Designing a minibinder against the toxin RelE

The starting design is a 79-residue minibinder that lays two helices against its target, the addiction module toxin RelE from the DPANN group.

Target sequence: MEYKIRFTPFFEKQLKKLKRKDKNLFDRLTKKLKEIRQNPEHYKPLRNVLKGNRRAHLDPFIIIFDVKEDLIAVHYVKNHDKSY

Starting design: MSEEEIREELKELFSELKEAISDMIQYVEGGVELLEDSVEEGDSIASIEELAEETVTKTLQFPESIADLIKEIIELAQQ

In silico complex, binder last:
């Protein structure tokens, strides 16, 4: 099945900021998004606050996205090393 | 379910709950920073409003999911 990928306004701003601040990490994130697009169901759905959302790891980030039919919506990245 | 299994499941649920709380805080703080950046960069008021609306909408999903995790913890502990 071929998936379409879309970015939320939130994630688009994160990408724009990352491209300016760390081009290497931006390129790695873009490559990871292509991997997610090819097989998004490889990543198990979350049970917590964002039920049905999935996580993909790209150190130091976790990419939060969901899949509905053939559409992947990328919502945001969080920094895995940051906790409260 | 054995008592040991219940204890291990509770530990996992506590860990998930702490991570969910951390995720909510990080998302909201990140959203405010992105909004500040949008203002500083001269983005249109319409695009700032769109980002703010998305940030509010997703932020409001966290309390309900956190409450569901707390309910799971309570139900499991009552066994």
């Amino acid at each position: 099945m071929e998936y379409k990928i879309r970015f939320t306004p939130f994630f688009e701003k994160q990408l724009k900021k990352l491209k300016r601040k760390d081009k290497n990490l931006f390129d790695r994130l873009t490559k990871k998004l292509k991997e997610i697009r090819q097989n998004p169901e490889h990543y198990k759905p979350l049970r917590n606050v964002l039920k049905g959302n999935r996580r993909a790891h790209l150190d130091p980030f976790i990419i939060i996205f969901d899949v509905k039919e053939d559409l992947i919506a990328v919502h945001y990245v969080k920094n895995h090393d940051k906790s409260y | 379910m054995s008592e040991e299994e219940i204890r291990e499941e509770l530990k996992e649920l506590f860990s998930e709950l702490k991570e969910a709380i951390s995720d909510m805080i990080q998302y909201v703080e990140g959203g405010v920073e992105l909004l500040e950046d949008s203002v500083e960069e001269g983005d249109s008021i319409a695009s700032i409003e769109e980002l703010a609306e998305e940030t509010v909408t997703k932020t409001l999903q966290f309390p309900e999911s956190i409450a569901d995790l707390i309910k799971e913890i309570i139900e499991l502990a009552q066994q």

Binder Y27, L34 and L51 gather around target F10, while the second helix rests on target N48, V49, L50, H75 and Y76. Acidic side chains meet the target's basic ones: binder E19 pairs with target R55 and K78, and binder D37, E41 and D43 engage a patch formed by target K13, K17 and R20. Nothing here has been measured; all structures and effects on binding are computed predictions. Every change below is made in the binder.

Round 1. With E19N/D23E, the design is predicted to bind more weakly than the start. Binder N19 gives up the salt bridges to target R55 and K78, while the longer E23 reaches both. Supplying the charge from one helical turn away appears to be a poor substitute, although neither change is tested alone.

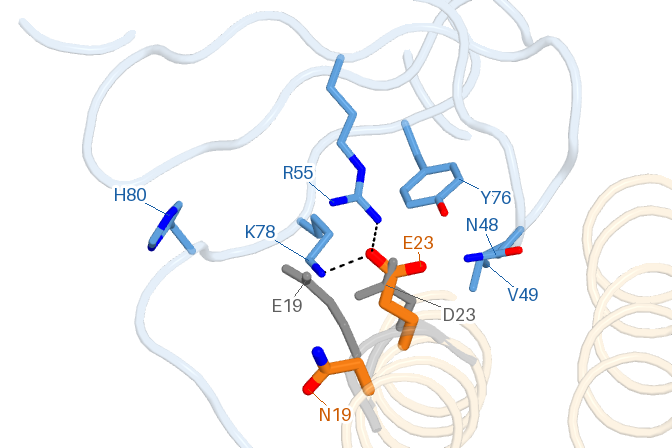
E19N/D23E near target R55 and K78, with old side chains in gray, new ones in orange and target residues in blue. The close-ups each come from a single predicted structure, whose polar contacts are dashed; a bond that most other predictions lack is treated as absent in the text.

Round 2. I25G/K58I lowers predicted affinity relative to the start. Glycine has no side chain to replace the packing of binder I25 against target Y84, and it tends to destabilize helices. Binder position 58 also trades target H75 and Y76 for L50, so either change could be responsible.

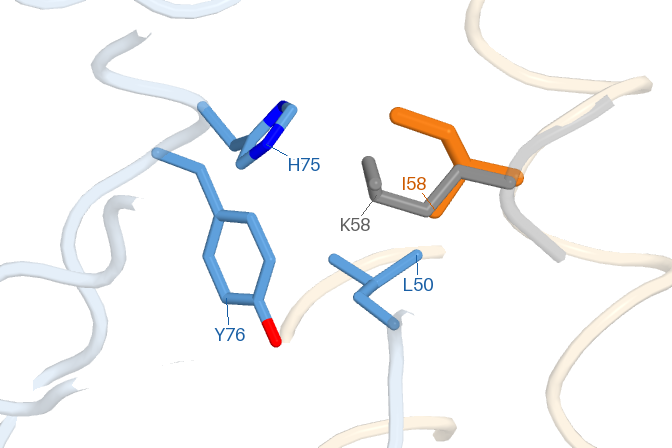
K58I beside target L50, H75 and Y76.

Round 3. E50D/F62R is tried on the start, and the modelled interface deteriorates. The shorter binder D50 no longer rests on target P9. Binder R62 forms a hydrogen bond to target Y76, which probably does not repay the loss of the phenylalanine's nonpolar contact with target V49 and L50.

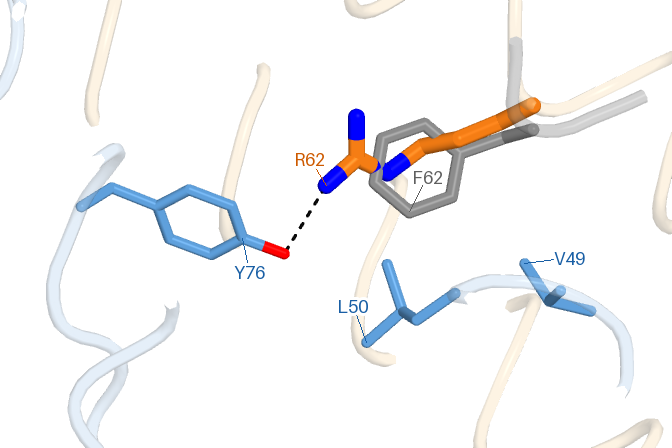
F62R with target V49, L50 and Y76.

Round 4. S22D/F62W leaves predicted affinity about level with the start. Binder D22 gains a salt bridge to target K78 and a hydrogen bond to the backbone of target Y84. Binder W62 keeps target L50 and exchanges V49 for Y76. The contacts do not explain the lack of a gain, and the starting design is retained.

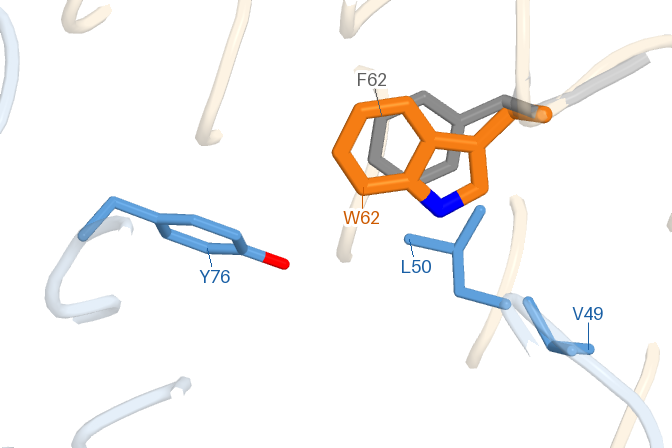
F62W next to target V49, L50 and Y76.

Round 5. After E19W/G31M, predicted affinity falls far below that of the start. The binder cannot be placed reliably on the target, so there are no new contacts to read. Tryptophan removes the charge that paired with target R55 and K78, and methionine may crowd target F10, which binder G31 only grazed.

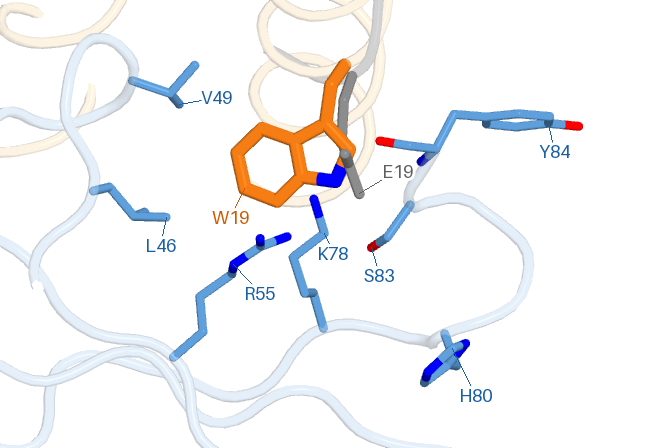
E19W among target V49, R55, K78 and Y84.

Round 6. K58I alone is predicted to bind more weakly than the start. As in round 2, binder I58 touches target L50 instead of H75 and Y76; binder A20 also loses target V49. Isoleucine is short and branches near the backbone, so it may lack the reach that lysine provides.

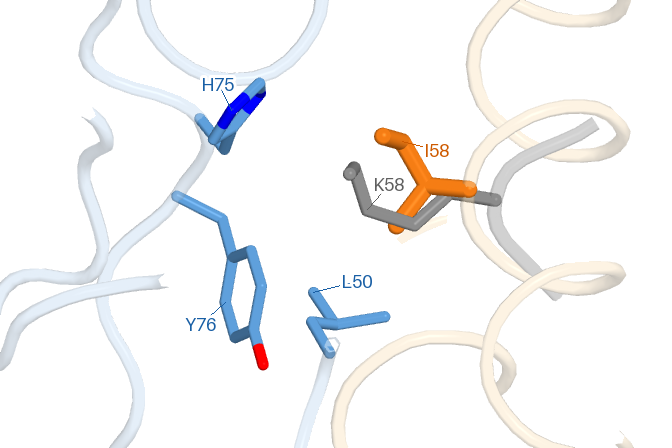
K58I and the neighbouring target residues L50, H75 and Y76.

Round 7. With L69I/E72Q, the modelled interface improves on the start, and this becomes the best design so far. Binder I69 lies against target N48 as leucine did, while Q72 forms a hydrogen bond to it, where E72 only brushed target R47. Binder E16 also settles against target N48. A glutamine amide can both donate and accept hydrogen bonds, which plausibly suits an asparagine partner, but the gain belongs to the pair of changes.

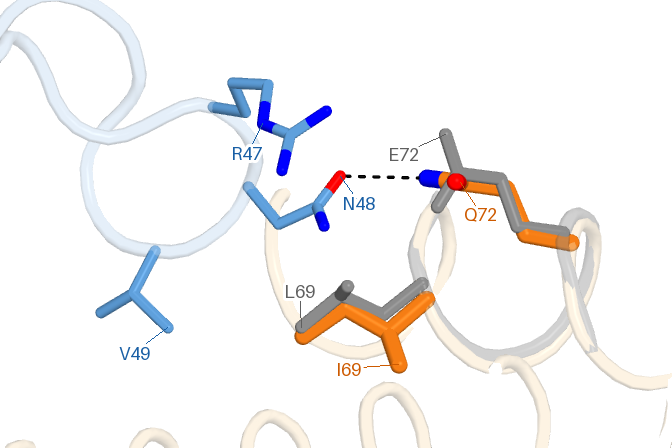
L69I/E72Q beside target R47, N48 and V49.

Round 8. E19L/F62L makes predicted affinity fall sharply from the round 7 design. Binder L19 cannot form the salt bridge to target R55 and hardly reaches the target at all. Binder L62 still meets target L50, so the lost charge is the more visible explanation, though the smaller side chain at position 62 may contribute.

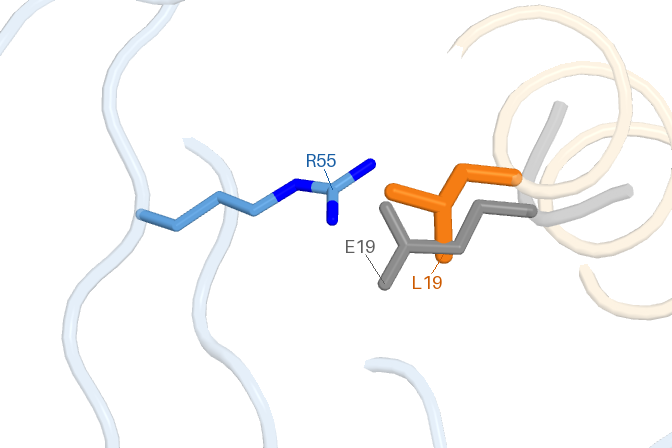
E19L next to target R55.

Round 9. E16D/K58M is predicted to bind more tightly than the round 7 design, and both changes are carried forward. Binder D16 keeps the glutamate's hydrogen bond and packing with target N48. Binder M58 retains target H75 and adds L50, suggesting that a long, flexible nonpolar chain can span both, as isoleucine did not. Contacts also shift at binder S22 and E54, and neither change can be credited alone.

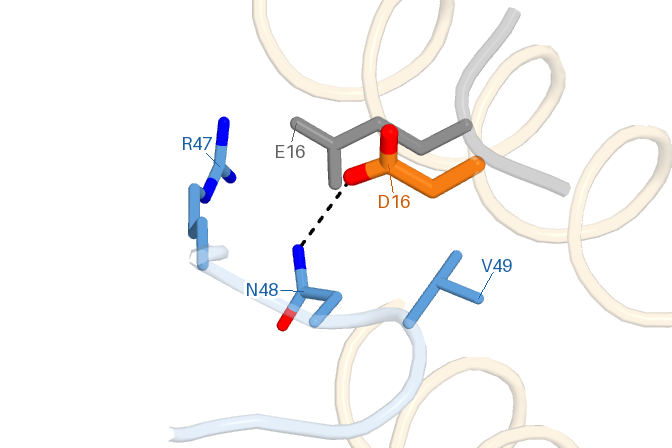
E16D with target R47, N48 and V49.

Round 10. I69L/Q72E restores two starting residues, and the modelled interface deteriorates badly compared with the round 9 design. Binder L69 still touches target N48, but E72 loses the hydrogen bond to it and D16 no longer packs against it. A salt bridge from binder E9 to target R47 also disappears, suggesting a looser hold on this whole target loop.

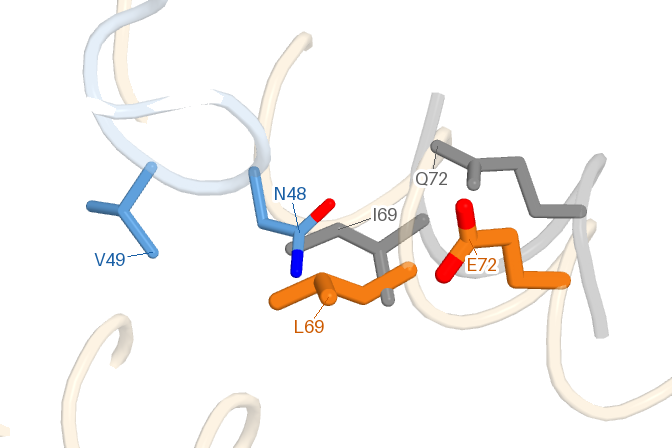
I69L/Q72E near target N48 and V49.

Round 11. With D16Q/Q72E, predicted affinity falls below that of the best design so far. Binder Q16 keeps a hydrogen bond to target N48 without the packing, and E72 again loses its bond. This round shares Q72E with round 10, so the steeper fall there hints that binder I69 matters more than its contacts reveal.

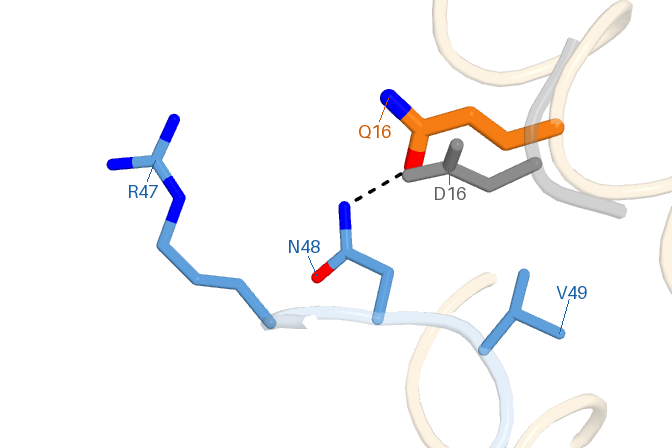
D16Q alongside target R47, N48 and V49.

Round 12. D16Y/Q72D is predicted to bind more weakly than the round 9 design. Binder Y16 leans on target N48 and D72 scarcely reaches it, so both hydrogen bonds are gone, as is the one from binder S65 to that residue's backbone. Bulk apparently does not replace well-placed polar groups here.

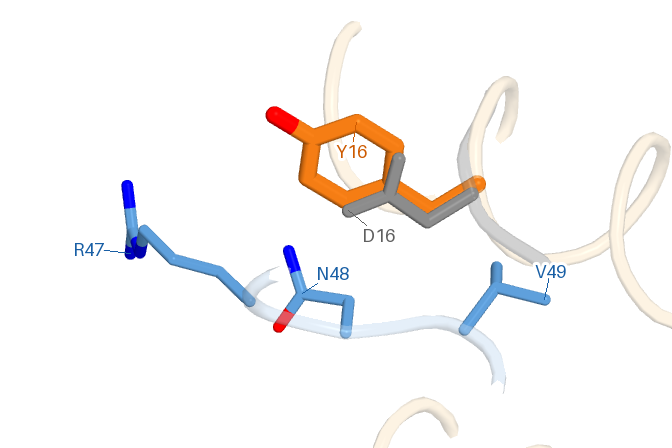
D16Y beside target R47, N48 and V49.

Round 13. L34F/L51A brings a large fall in predicted affinity from the best design so far, and no dependable binding arrangement emerges. Both binder leucines had covered target F10 and K13. Enlarging one while shrinking the other may spoil a close fit, but there are no new contacts to confirm this.

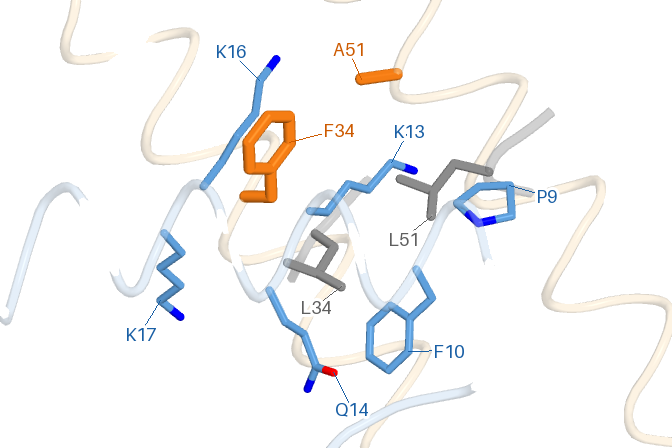
L34F/L51A around target P9, F10, K13 and Q14.

Round 14. With L34M/Q72H, the binder is predicted to bind much more weakly than the round 9 design. Binder M34 touches target F10, K13 and Q14 just as leucine did, although binder L51 slips off target K13. Binder H72 loses the hydrogen bond to target N48. These modest differences do not fully explain so large a drop.

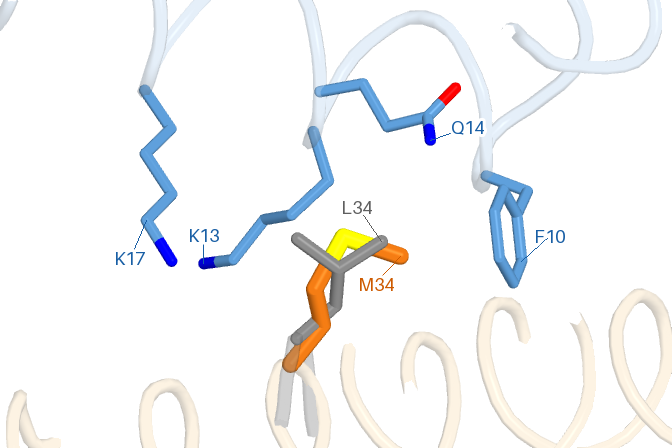
L34M with target F10, K13, Q14 and K17.

Round 15. M58F raises predicted affinity over the round 9 design and is kept. Binder F58 holds on to target L50 and H75 and adds Y76, while binder Q61 gains a hydrogen bond to target N53. As the only change, it accounts for the gain, probably because a broad aromatic ring covers this patch more fully than methionine.

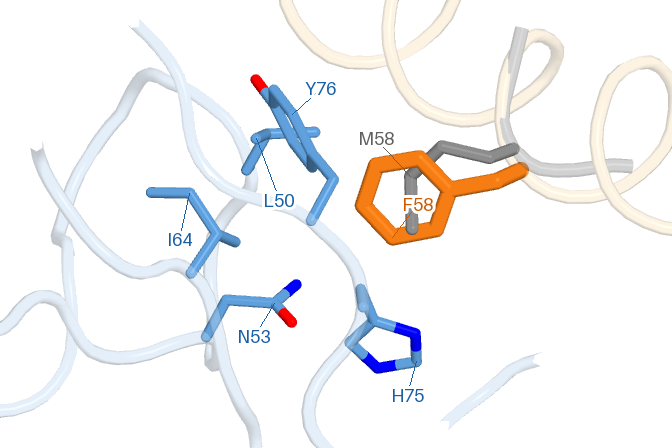
M58F among target L50, N53, I64, H75 and Y76.

Round 16. D16N/E19Y is made on the round 15 design, and the modelled interface deteriorates. Binder N16 all but lets go of target N48, and Y19 exchanges the salt bridges to target R55 and K78 for contact with target Y84. Binder I25 loses its packing and E29 its hydrogen bond with that same target tyrosine, suggesting that the first helix sits less well.

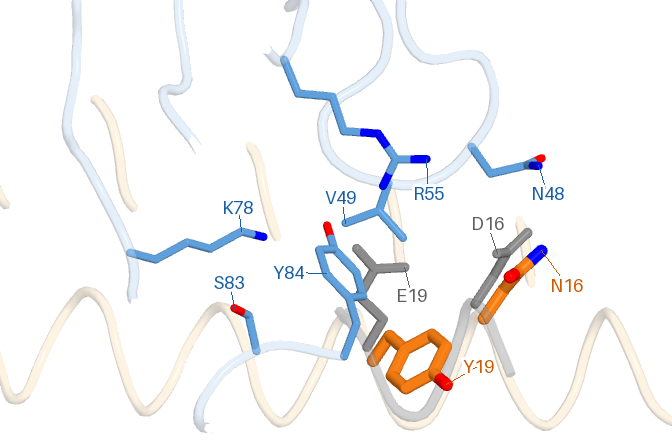
D16N/E19Y near target N48, R55, K78 and Y84.

The best design overall comes from round 15. It carries E16D/K58F/L69I/E72Q and is predicted to bind far more tightly than the start, with a confidently modelled interface.

Final design: MSEEEIREELKELFSDLKEAISDMIQYVEGGVELLEDSVEEGDSIASIEELAEETVTFTLQFPESIADIIKQIIELAQQ

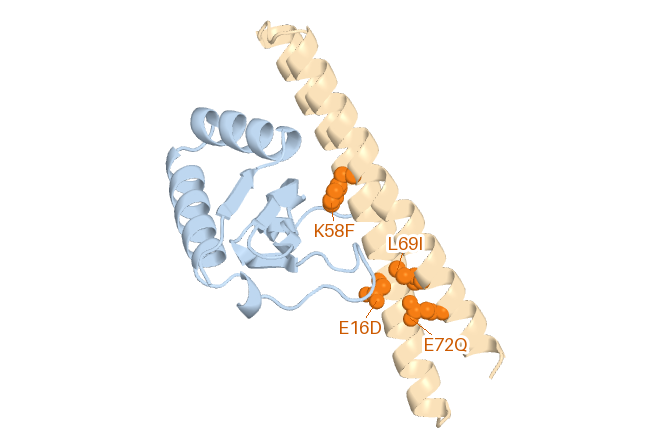
The whole final complex, with the target in pale blue, the binder in pale orange and side chains that differ from the start as orange spheres.

Against this target, the predictions favor a nonpolar side chain at binder position 58 that spans target L50, H75 and Y76. Phenylalanine does best among those tried, and isoleucine does worse than the original lysine. This is the firmest lesson, since every other position is changed only as part of a pair. Nearby, binder position 62 seems to suit an aromatic ring against target L50.

Around target N48, the favored binder set is D16 and Q72 for hydrogen bonds, with I69 for packing. Target R55 and K78 appear to want an acidic partner at binder position 19, supported by D23. Around target F10, the predictions favor keeping binder L34 and L51. They argue against removing the charge at binder position 19, replacing Q72 with an acid or histidine, or reshaping those leucines: every variant that does so is predicted to bind more weakly.